User: My target is a bacterial DUF7710 domain-containing protein: MSRADNRVWVFQGSGSRNVSACFSGKENAERWIRQHALSGLLTAYPIDQPVYDWAVQSQIIRPTKDEQQTAQFIQNFSSAHLEHYHYEAGKEA

My starting antibody Fv is: VH: QVQLQQSGPRLVRPSQTLSLTCAISGDSVTNSELAWSWIRQSPSRGLEWLGRTRYLDTFENDYAVSVKSRITVNPDTSRNQFTLQLNSVTPEDTALYYCARNGQFRHYFGIWGQGTLVTVSS VL: QSALTQPASVSGSPGQSITISCTGTSSDIYPIAAVSWYQQHPDKAPKVLLYEDKKRPSGVSSRFSGSKSGNTASLTISGLQAEDQADYHCSSVDFFDRWVFGGGTKLTVL

Predicted starting complex, target first:
Amino acid sequence: MSRADNRVWVFQGSGSRNVSACFSGKENAERWIRQHALSGLLTAYPIDQPVYDWAVQSQIIRPTKDEQQTAQFIQNFSSAHLEHYHYEAGKEA
Amino acid sequence: QVQLQQSGPRLVRPSQTLSLTCAISGDSVTNSELAWSWIRQSPSRGLEWLGRTRYLDTFENDYAVSVKSRITVNPDTSRNQFTLQLNSVTPEDTALYYCARNGQFRHYFGIWGQGTLVTVSS
Amino acid sequence: QSALTQPASVSGSPGQSITISCTGTSSDIYPIAAVSWYQQHPDKAPKVLLYEDKKRPSGVSSRFSGSKSGNTASLTISGLQAEDQADYHCSSVDFFDRWVFGGGTKLTVL
């Protein structure tokens, strides 16, 4: 099964540290964001592939330094290379 | 309109602490949709992001690796400002220092302070 | 050494188009992401021209456009004007949404 073919769309609202919604498709997410005039970040995450592992496998990062292999680094890893979209009051910004 | 007004000394001796203040008007340092950064510029290094503070139920800070051991960014909610402290400075820290604001999820700085040239010398 | 490489200078005549490149040069930043471009006139703070590779903030002339291919981003200024003479900086984010900047490009309008 190819993990690169399956993604979940995750929404984090502006001003929140918490994710508030996950969607199987971008269109469903955008409809909900538009319906409620929401502001935030919508990001596509590969299912069953953590961002750190995805980035290593995709050759986006080569973790040759000791600090890049620590639990703190791995558990907090995020990347602007993941496909993402910004919304302000329901509209892509 | 949002403005960032910088203040602080322009001459600092080596080994001392560089301290600068950025006062915010038209917005709040506790606005959870925003983040507040210090960026410096020198002829040899160009623009260099140093660190930021961001309020999400509590203040969270993040710093550039190159200065992480020496830097602190301190928010002050009562004065609606944030400060840069850079310890143990050397002449290599001579630069034009800016404060700047970005959105929580935005990868660019839309609002900048006026800049403060800090010279580190004896 | 900047993690992003820009030409040190470029020049053009009024009315021409010019392009400034920005290339990731560190193995820790590959490929570049969410590129922003800033214009900086002498003794002024930088002003954002483009973000997310090619989006223009409100109030920025459509003469400024951006593109990205692989690990190289480009800023194009069409219809060059005397007031475009300035320094231009690119930026990219690292893996924790921290910024790195190019070394800057001085544009001279002849």
């Amino acid at each position: 099964m190819s993990r690169a073919d399956n993604r979940v769309w995750v929404f984090q609202g502006s001003g929140s540290r918490n994710v508030s919604a996950c969607f199987s498709g971008k269109e469903n997410a955008e409809r909900w964001i538009r319906q409620h005039a929401l502001s935030g970040l919508l990001t596509a995450y590969p299912i069953d592939q953590p961002v750190y592992d995805w980035a290593v496998q995709s050759q986006i990062i080569r973790p040759t330094k000791d600090e890049q292999q620590t639990a703190q680094f791995i558990q907090n890893f995020s990347s602007a290379h993941l496909e993402h979209y910004h919304y302000e009051a329901g509209k892509e910004a | 309109q949002v403005q960032l007004q910088q203040s602080g000394p322009r001459l600092v001796r080596p080994s001392q602490t560089l301290s600068l203040t950025c006062a915010i008007s038209g917005d709040s340092v506790t606005n959870s949709e925003l983040a507040w950064s210090w960026i410096r510029q020198s002829p040899s290094r160009g623009l260099e992001w140093l660190g930021r503070t961001r309020y999400l139920d509590t203040f969270e800070n993040d710093y550039a690796v190159s200065v992480k051991s020496r830097i602190t960014v301190n928010p002050d909610t009562s004065r609606n400002q944030f400060t840069l402290q850079l310890n143990s400075v050397t002449p290599e820290d001579t630069a034009l220092y800016y404060c700047a604001r970005n959105g929580q999820f935005r990868h660019y700085f839309g609002i900048w302070g006026q800049g403060t040239l800090v010279t580190v010398s004896s | 050494q900047s993690a992003l490489t820009q030409p040190a200078s470029v020049s053009g005549s009024p009315g021409q188009s010019i392009t400034i490149s920005c290339t990731g040069t560190s193995s820790d930043i590959y490929p570049i992401a969410a590129v922003s471009w800033y214009q900086q006139h002498p003794d002024k703070a930088p002003k954002v021209l483009l973000y997310e590779d090619k989006k223009r903030p409100s109030g920025v002339s459509s003469r400024f456009s951006g593109s990205k291919s692989g690990n190289t981003a480009s800023l194009t200024i069409s219809g060059l004007q005397a007031e475009d003479q300035a320094d231009y900086h690119c930026s990219s984010v690292d893996f924790f949404d921290r910024w790195v900047f190019g070394g800057g490009t001085k544009l001279t309008v002849l």

Where do they meet?

Reply: The heavy chain covers the target's Q12–R17 stretch and strand residues G40, L41 and H86. The light chain lies around I60, F73–H81 and H84. All structures here are model-generated, and their binding effects are computed, not measured. H: and L: mark heavy- and light-chain residues, numbered sequentially along each chain; target residues have no prefix.

User: Call the best design so far the reference. If the first step changes only H:F105S, how does affinity compare?

Reply: Predicted affinity is far lower. This CDR-H3 ring rests against Q12, G13, G40 and L41. Serine keeps the backbone hydrogen bond to H86 but probably cannot fill that patch, and neighbouring H:Q104 loses its bonds to G15 and S16.

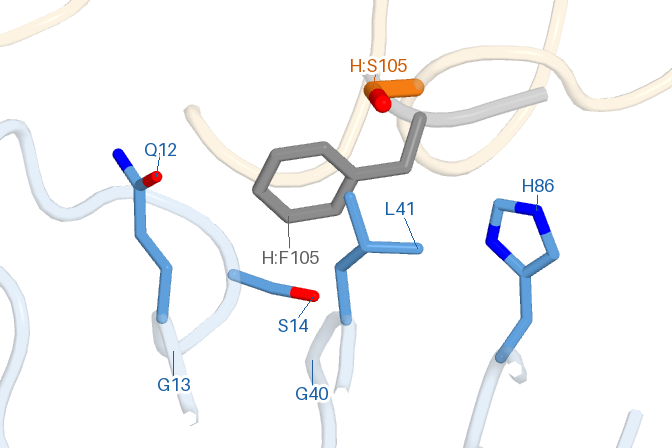
H:F105S near Q12, G13, G40, L41 and H86, with the old side chain gray, the new orange and the target blue. Only one of the repeated predictions is pictured each time, with dashes for its possible hydrogen bonds; the text follows the consensus of the predictions, so the two can differ.

User: Would H:E60Y bind weaker or stronger?

Reply: Weaker, the prediction says. The CDR-H2 glutamate forms a salt bridge with R17, which neutral tyrosine only grazes. H:L56 also loses its backbone bond to R17. That arginine seems to prefer an acidic partner.

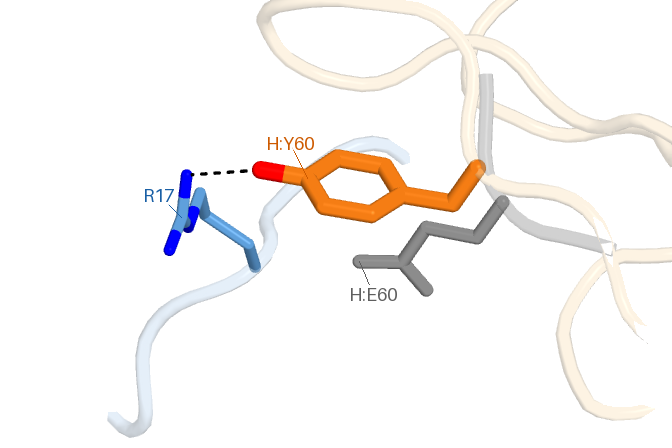
H:E60Y beside target R17.

User: Briefly: L:P31V and binding?

Reply: It improves predicted binding and becomes the reference. This CDR-L1 position keeps its contacts with I60 and H81 and adds a backbone hydrogen bond to I60. Valine has the amide hydrogen that proline lacks, which plausibly explains the gain, although CDR-H3 contacts shift too.

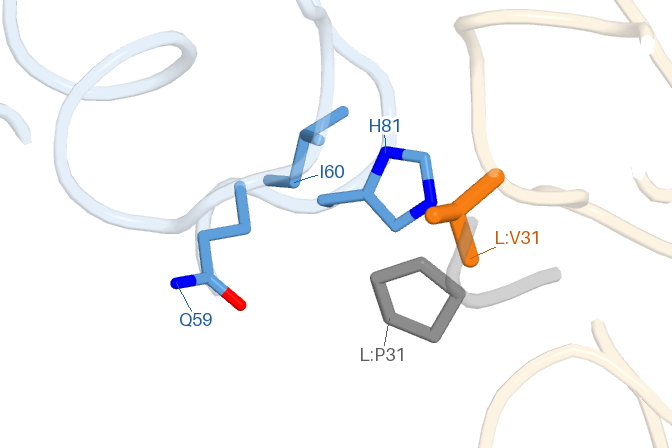
L:P31V with target Q59, I60 and H81.

User: Is H:S32I likely to make the binder stickier?

Reply: No, binding is predicted to be about unchanged, so serine stays. In CDR-H1, isoleucine adds S14 packing and a backbone bond to the existing G15 contact. However, H:E33 leaves S14 and approaches the like-charged E88, so gains and losses may cancel.

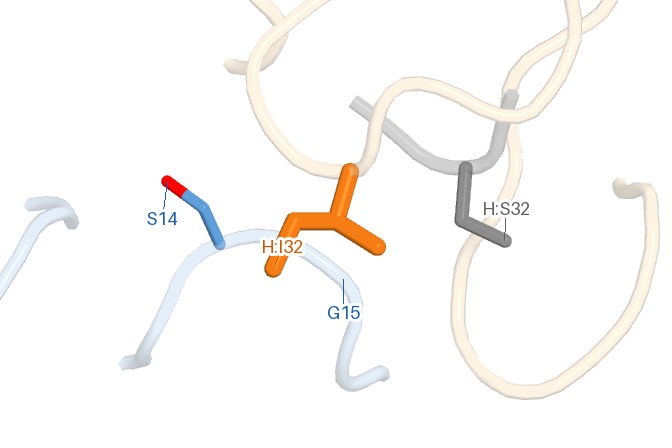
H:S32I beside target S14 and G15.

User: Before I order L:I29G, does it hurt binding?

Reply: No, it is predicted to help, and it joins L:V31 in the reference. Isoleucine has no stable target contact, whereas glycine forms a backbone-to-backbone hydrogen bond with R62. Its flexibility may let CDR-L1 settle against that loop. H:R106 also regains a salt bridge to E88.

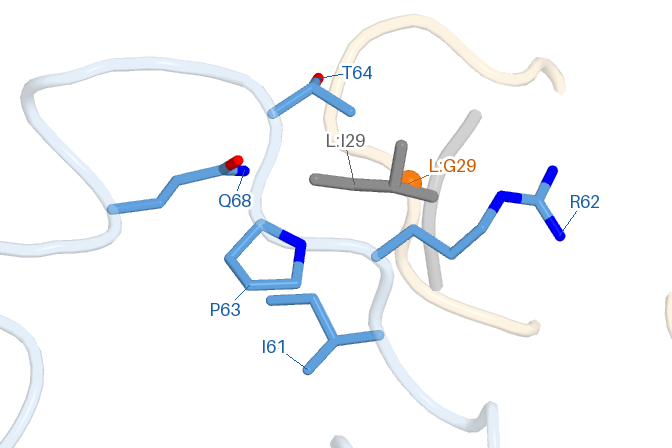
L:I29G near target I61, R62, P63, T64 and Q68.

User: Imagine this reference with only L:V31P changed. How does affinity compare?

Reply: Computed affinity is lower. Proline still touches I60 and H81, but the backbone bond to I60 disappears. This mirrors the earlier step, suggesting that the bond matters with either residue at L:29.

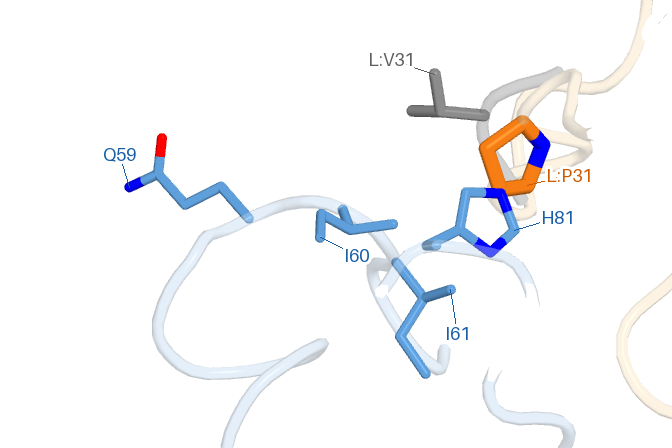
L:V31P with target Q59, I60, I61 and H81.

User: Would H:R106N bind weaker or stronger?

Reply: Probably neither; the predictions are roughly equal, and arginine stays. It lies against H86 and pairs with E88, while asparagine only brushes H86. These CDR-H3 contacts apparently add little, or a new bond from L:K55 to the A93 backbone compensates.

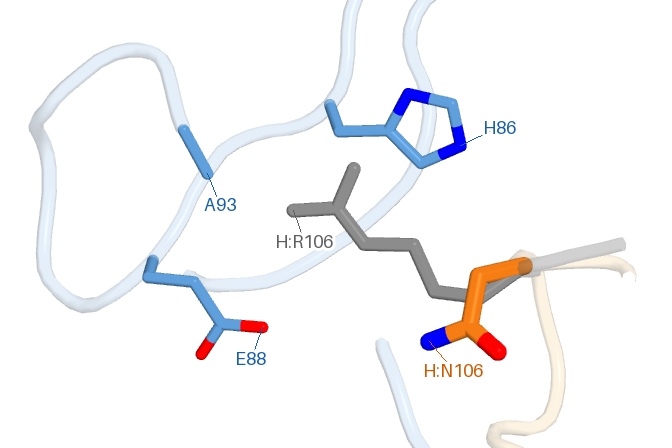
H:R106N near target H86, E88 and A93.

User: In brief, what does H:F105A do to binding?

Reply: It impairs modelled binding. Alanine gives up the packing on Q12, G13, G40 and L41, along with the backbone bond to H86. Small polar and small nonpolar replacements both fall short, which points to a need for the ring's broad surface.

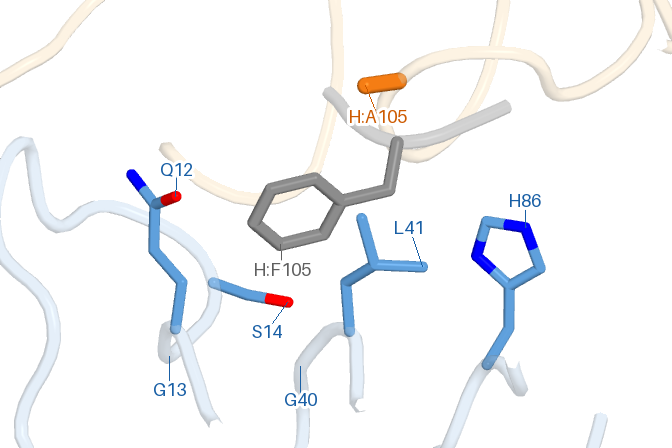
H:F105A among target Q12, G13, G40, L41 and H86.

User: Is L:V31K likely to be stickier?

Reply: No, it is expected to be less sticky. Lysine keeps the I60 backbone bond and reaches Q59, but loses both packing and hydrogen bonding with H81. A compact nonpolar side chain seems better suited to touching I60 and H81 together.

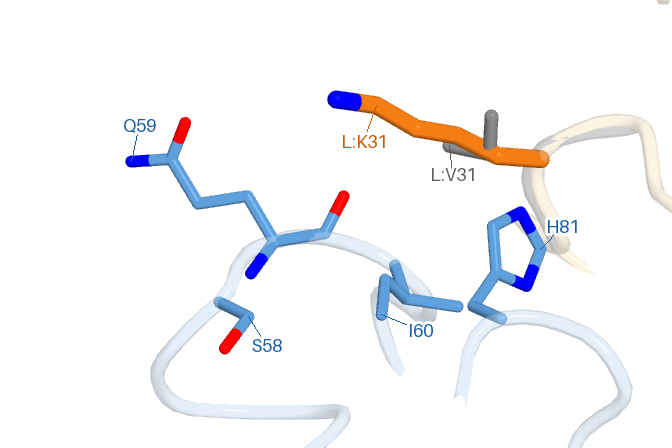
L:V31K with target S58, Q59, I60 and H81.

User: Before H:E33Q goes on the order sheet, does binding suffer?

Reply: No, the edit is predicted to be essentially neutral, and the reference stands. Both side chains rest on S14, so this CDR-H1 contact apparently needs no charge. H:R106 trades its E88 salt bridge for a bond to the A93 backbone.

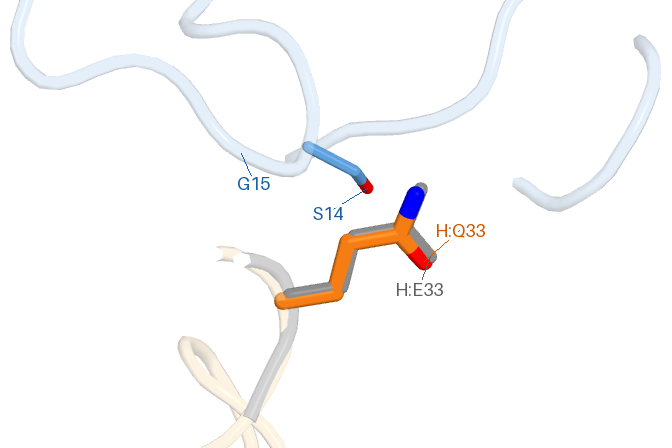
H:E33Q beside target S14 and G15.

User: Picture the reference with just L:E52H. How does affinity compare?

Reply: It is predicted to be lower. The CDR-L2 glutamate touches H84 and H86 and hydrogen-bonds to H84. Histidine retains only the H86 packing. A carboxylate is probably the better partner for these target histidines.

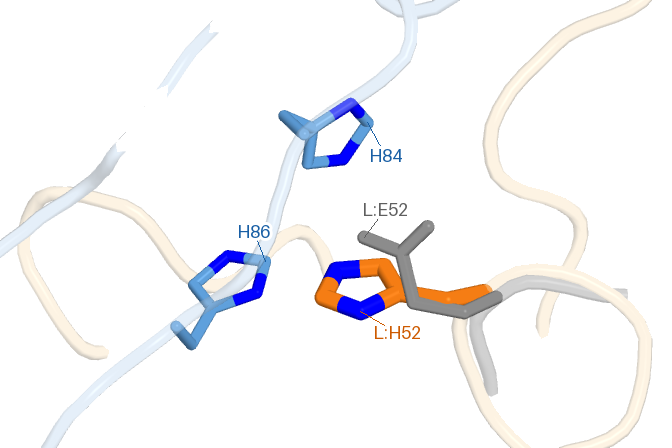
L:E52H beside target H84 and H86.

User: Weaker or stronger with L:V31G?

Reply: Much weaker, by prediction. Glycine hardly reaches I60 or H81, and the position's backbone bonds vanish. The losses spread: L:G29 releases R62, and L:Y30 loses contacts with S79 and H81. Valine's side chain may therefore steady the surrounding loop.

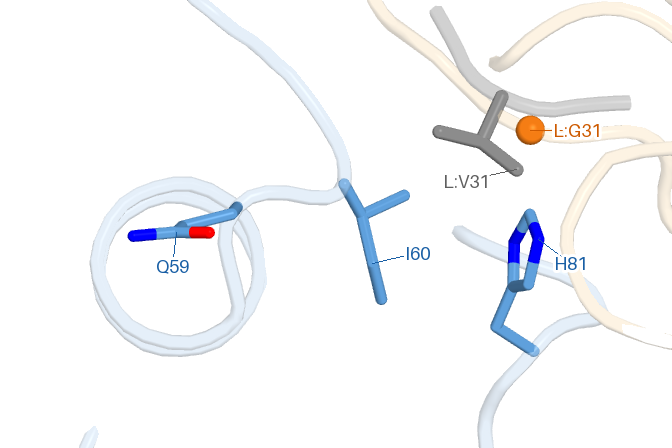
L:V31G with target Q59, I60 and H81.

User: Briefly: L:I32F and binding?

Reply: It impairs predicted binding. Isoleucine's backbone bonds to H81, while phenylalanine makes no lasting target contact. The L:G29 bond to R62 and the L:Y30 packing on I60 also go, suggesting that the bulkier ring disturbs the shape of CDR-L1.

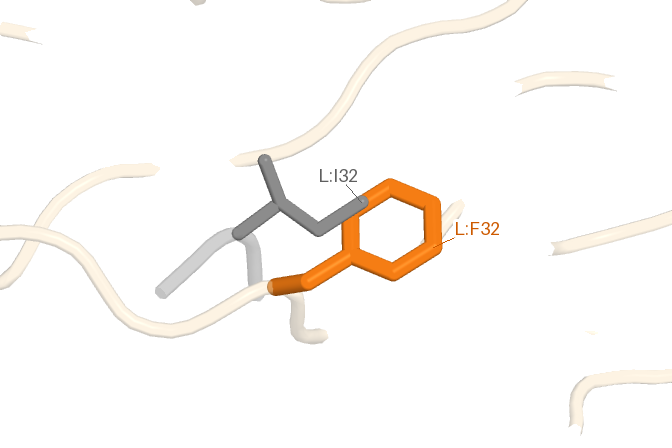
L:I32F, with no target residue close enough to draw.

User: Is L:A34E likely to make it stickier?

Reply: Yes, it is predicted to be stickier, and the edit is carried into the reference. Alanine in this CDR-L1 position merely skims A80, while the longer glutamate hydrogen-bonds to H84. L:E52 now bonds to H86, so each histidine has an acidic partner. That may outweigh the CDR-H3 bonds lost at H86 and E88.

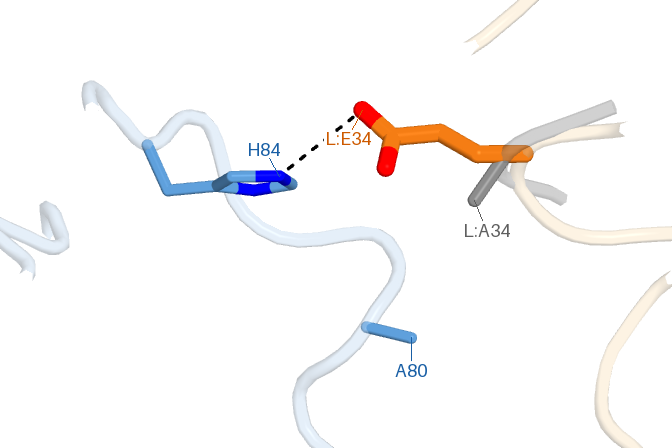
L:A34E near target A80 and H84.

User: Before I order L:V31D, does it hurt?

Reply: Yes, predicted binding suffers badly. Aspartate keeps the backbone bonds and even gains a salt bridge with R62, but stops packing on H81. L:Y30 also loses contacts with I60, F77 and H81. Placing a charge against nonpolar I60 may cost more than the bridge returns.

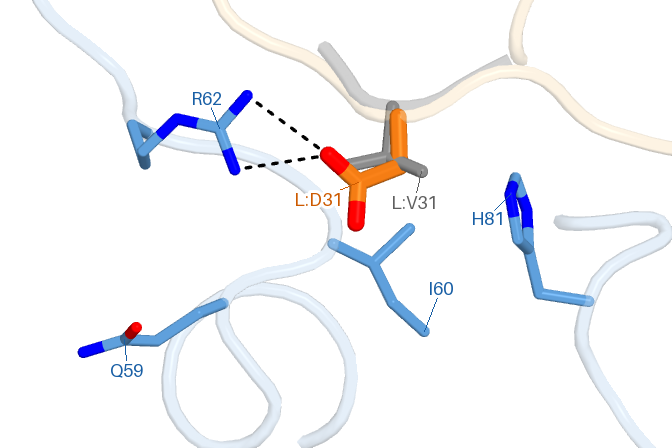
L:V31D with target Q59, I60, R62 and H81.

User: Imagine a version differing only by L:S27L. How does affinity compare?

Reply: Computed affinity is far lower. Either residue scarcely touches K65, so direct contacts do not explain it. Further along CDR-L1, L:Y30 loses contacts with I60, F77 and H81, hinting at an indirect effect on the loop.

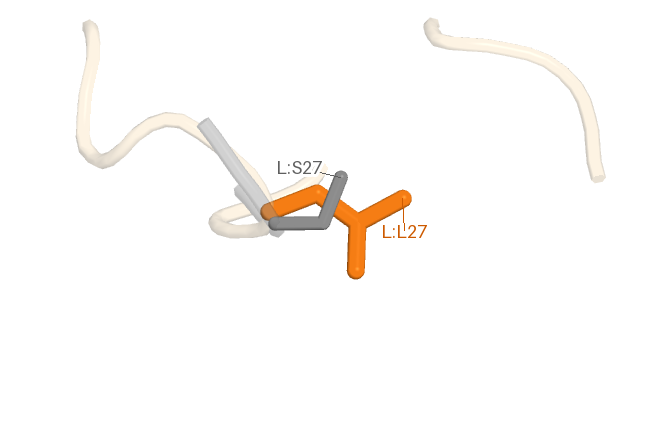
L:S27L, with no target residue near enough to show.

User: Which design ranks highest overall?

Reply: The one combining L:I29G, L:P31V and L:A34E, which is predicted to bind far better than the start. Its sequence is: VH: QVQLQQSGPRLVRPSQTLSLTCAISGDSVTNSELAWSWIRQSPSRGLEWLGRTRYLDTFENDYAVSVKSRITVNPDTSRNQFTLQLNSVTPEDTALYYCARNGQFRHYFGIWGQGTLVTVSS VL: QSALTQPASVSGSPGQSITISCTGTSSDGYVIAEVSWYQQHPDKAPKVLLYEDKKRPSGVSSRFSGSKSGNTASLTISGLQAEDQADYHCSSVDFFDRWVFGGGTKLTVL

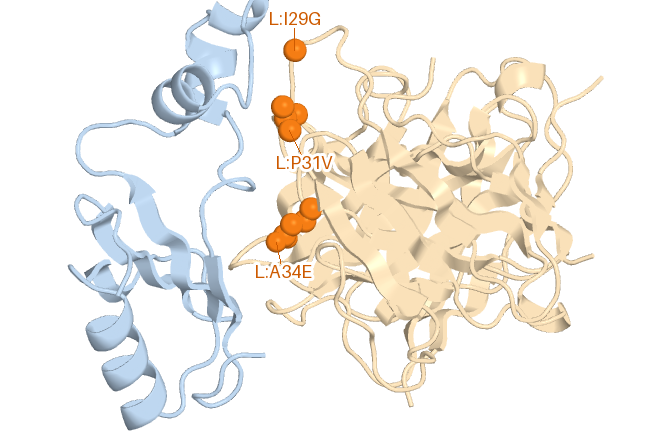
The final complex, with the target pale blue, the binder pale orange and side chains differing from the start as orange spheres.

User: What does this target want from a binder?

Reply: The predictions favor a large aromatic at H:105 against Q12, G13, G40 and L41, and a CDR-L1 whose backbone pairs with I60 and R62. In that loop, they favor glycine at L:29 and compact, nonpolar valine at L:31, with L:Y30 lying across I60, I61, F77 and H81. They also favor glutamates at L:34 and L:52 for H84 and H86, and acidic CDR-H2 residues near R17.

H:32, H:33 and H:106 each tolerate the replacement tried. For predicted affinity, avoid shrinking H:F105, removing the acids at H:60 or L:52, adding bulk at L:27 or L:32, or putting proline, glycine or a charge at L:31.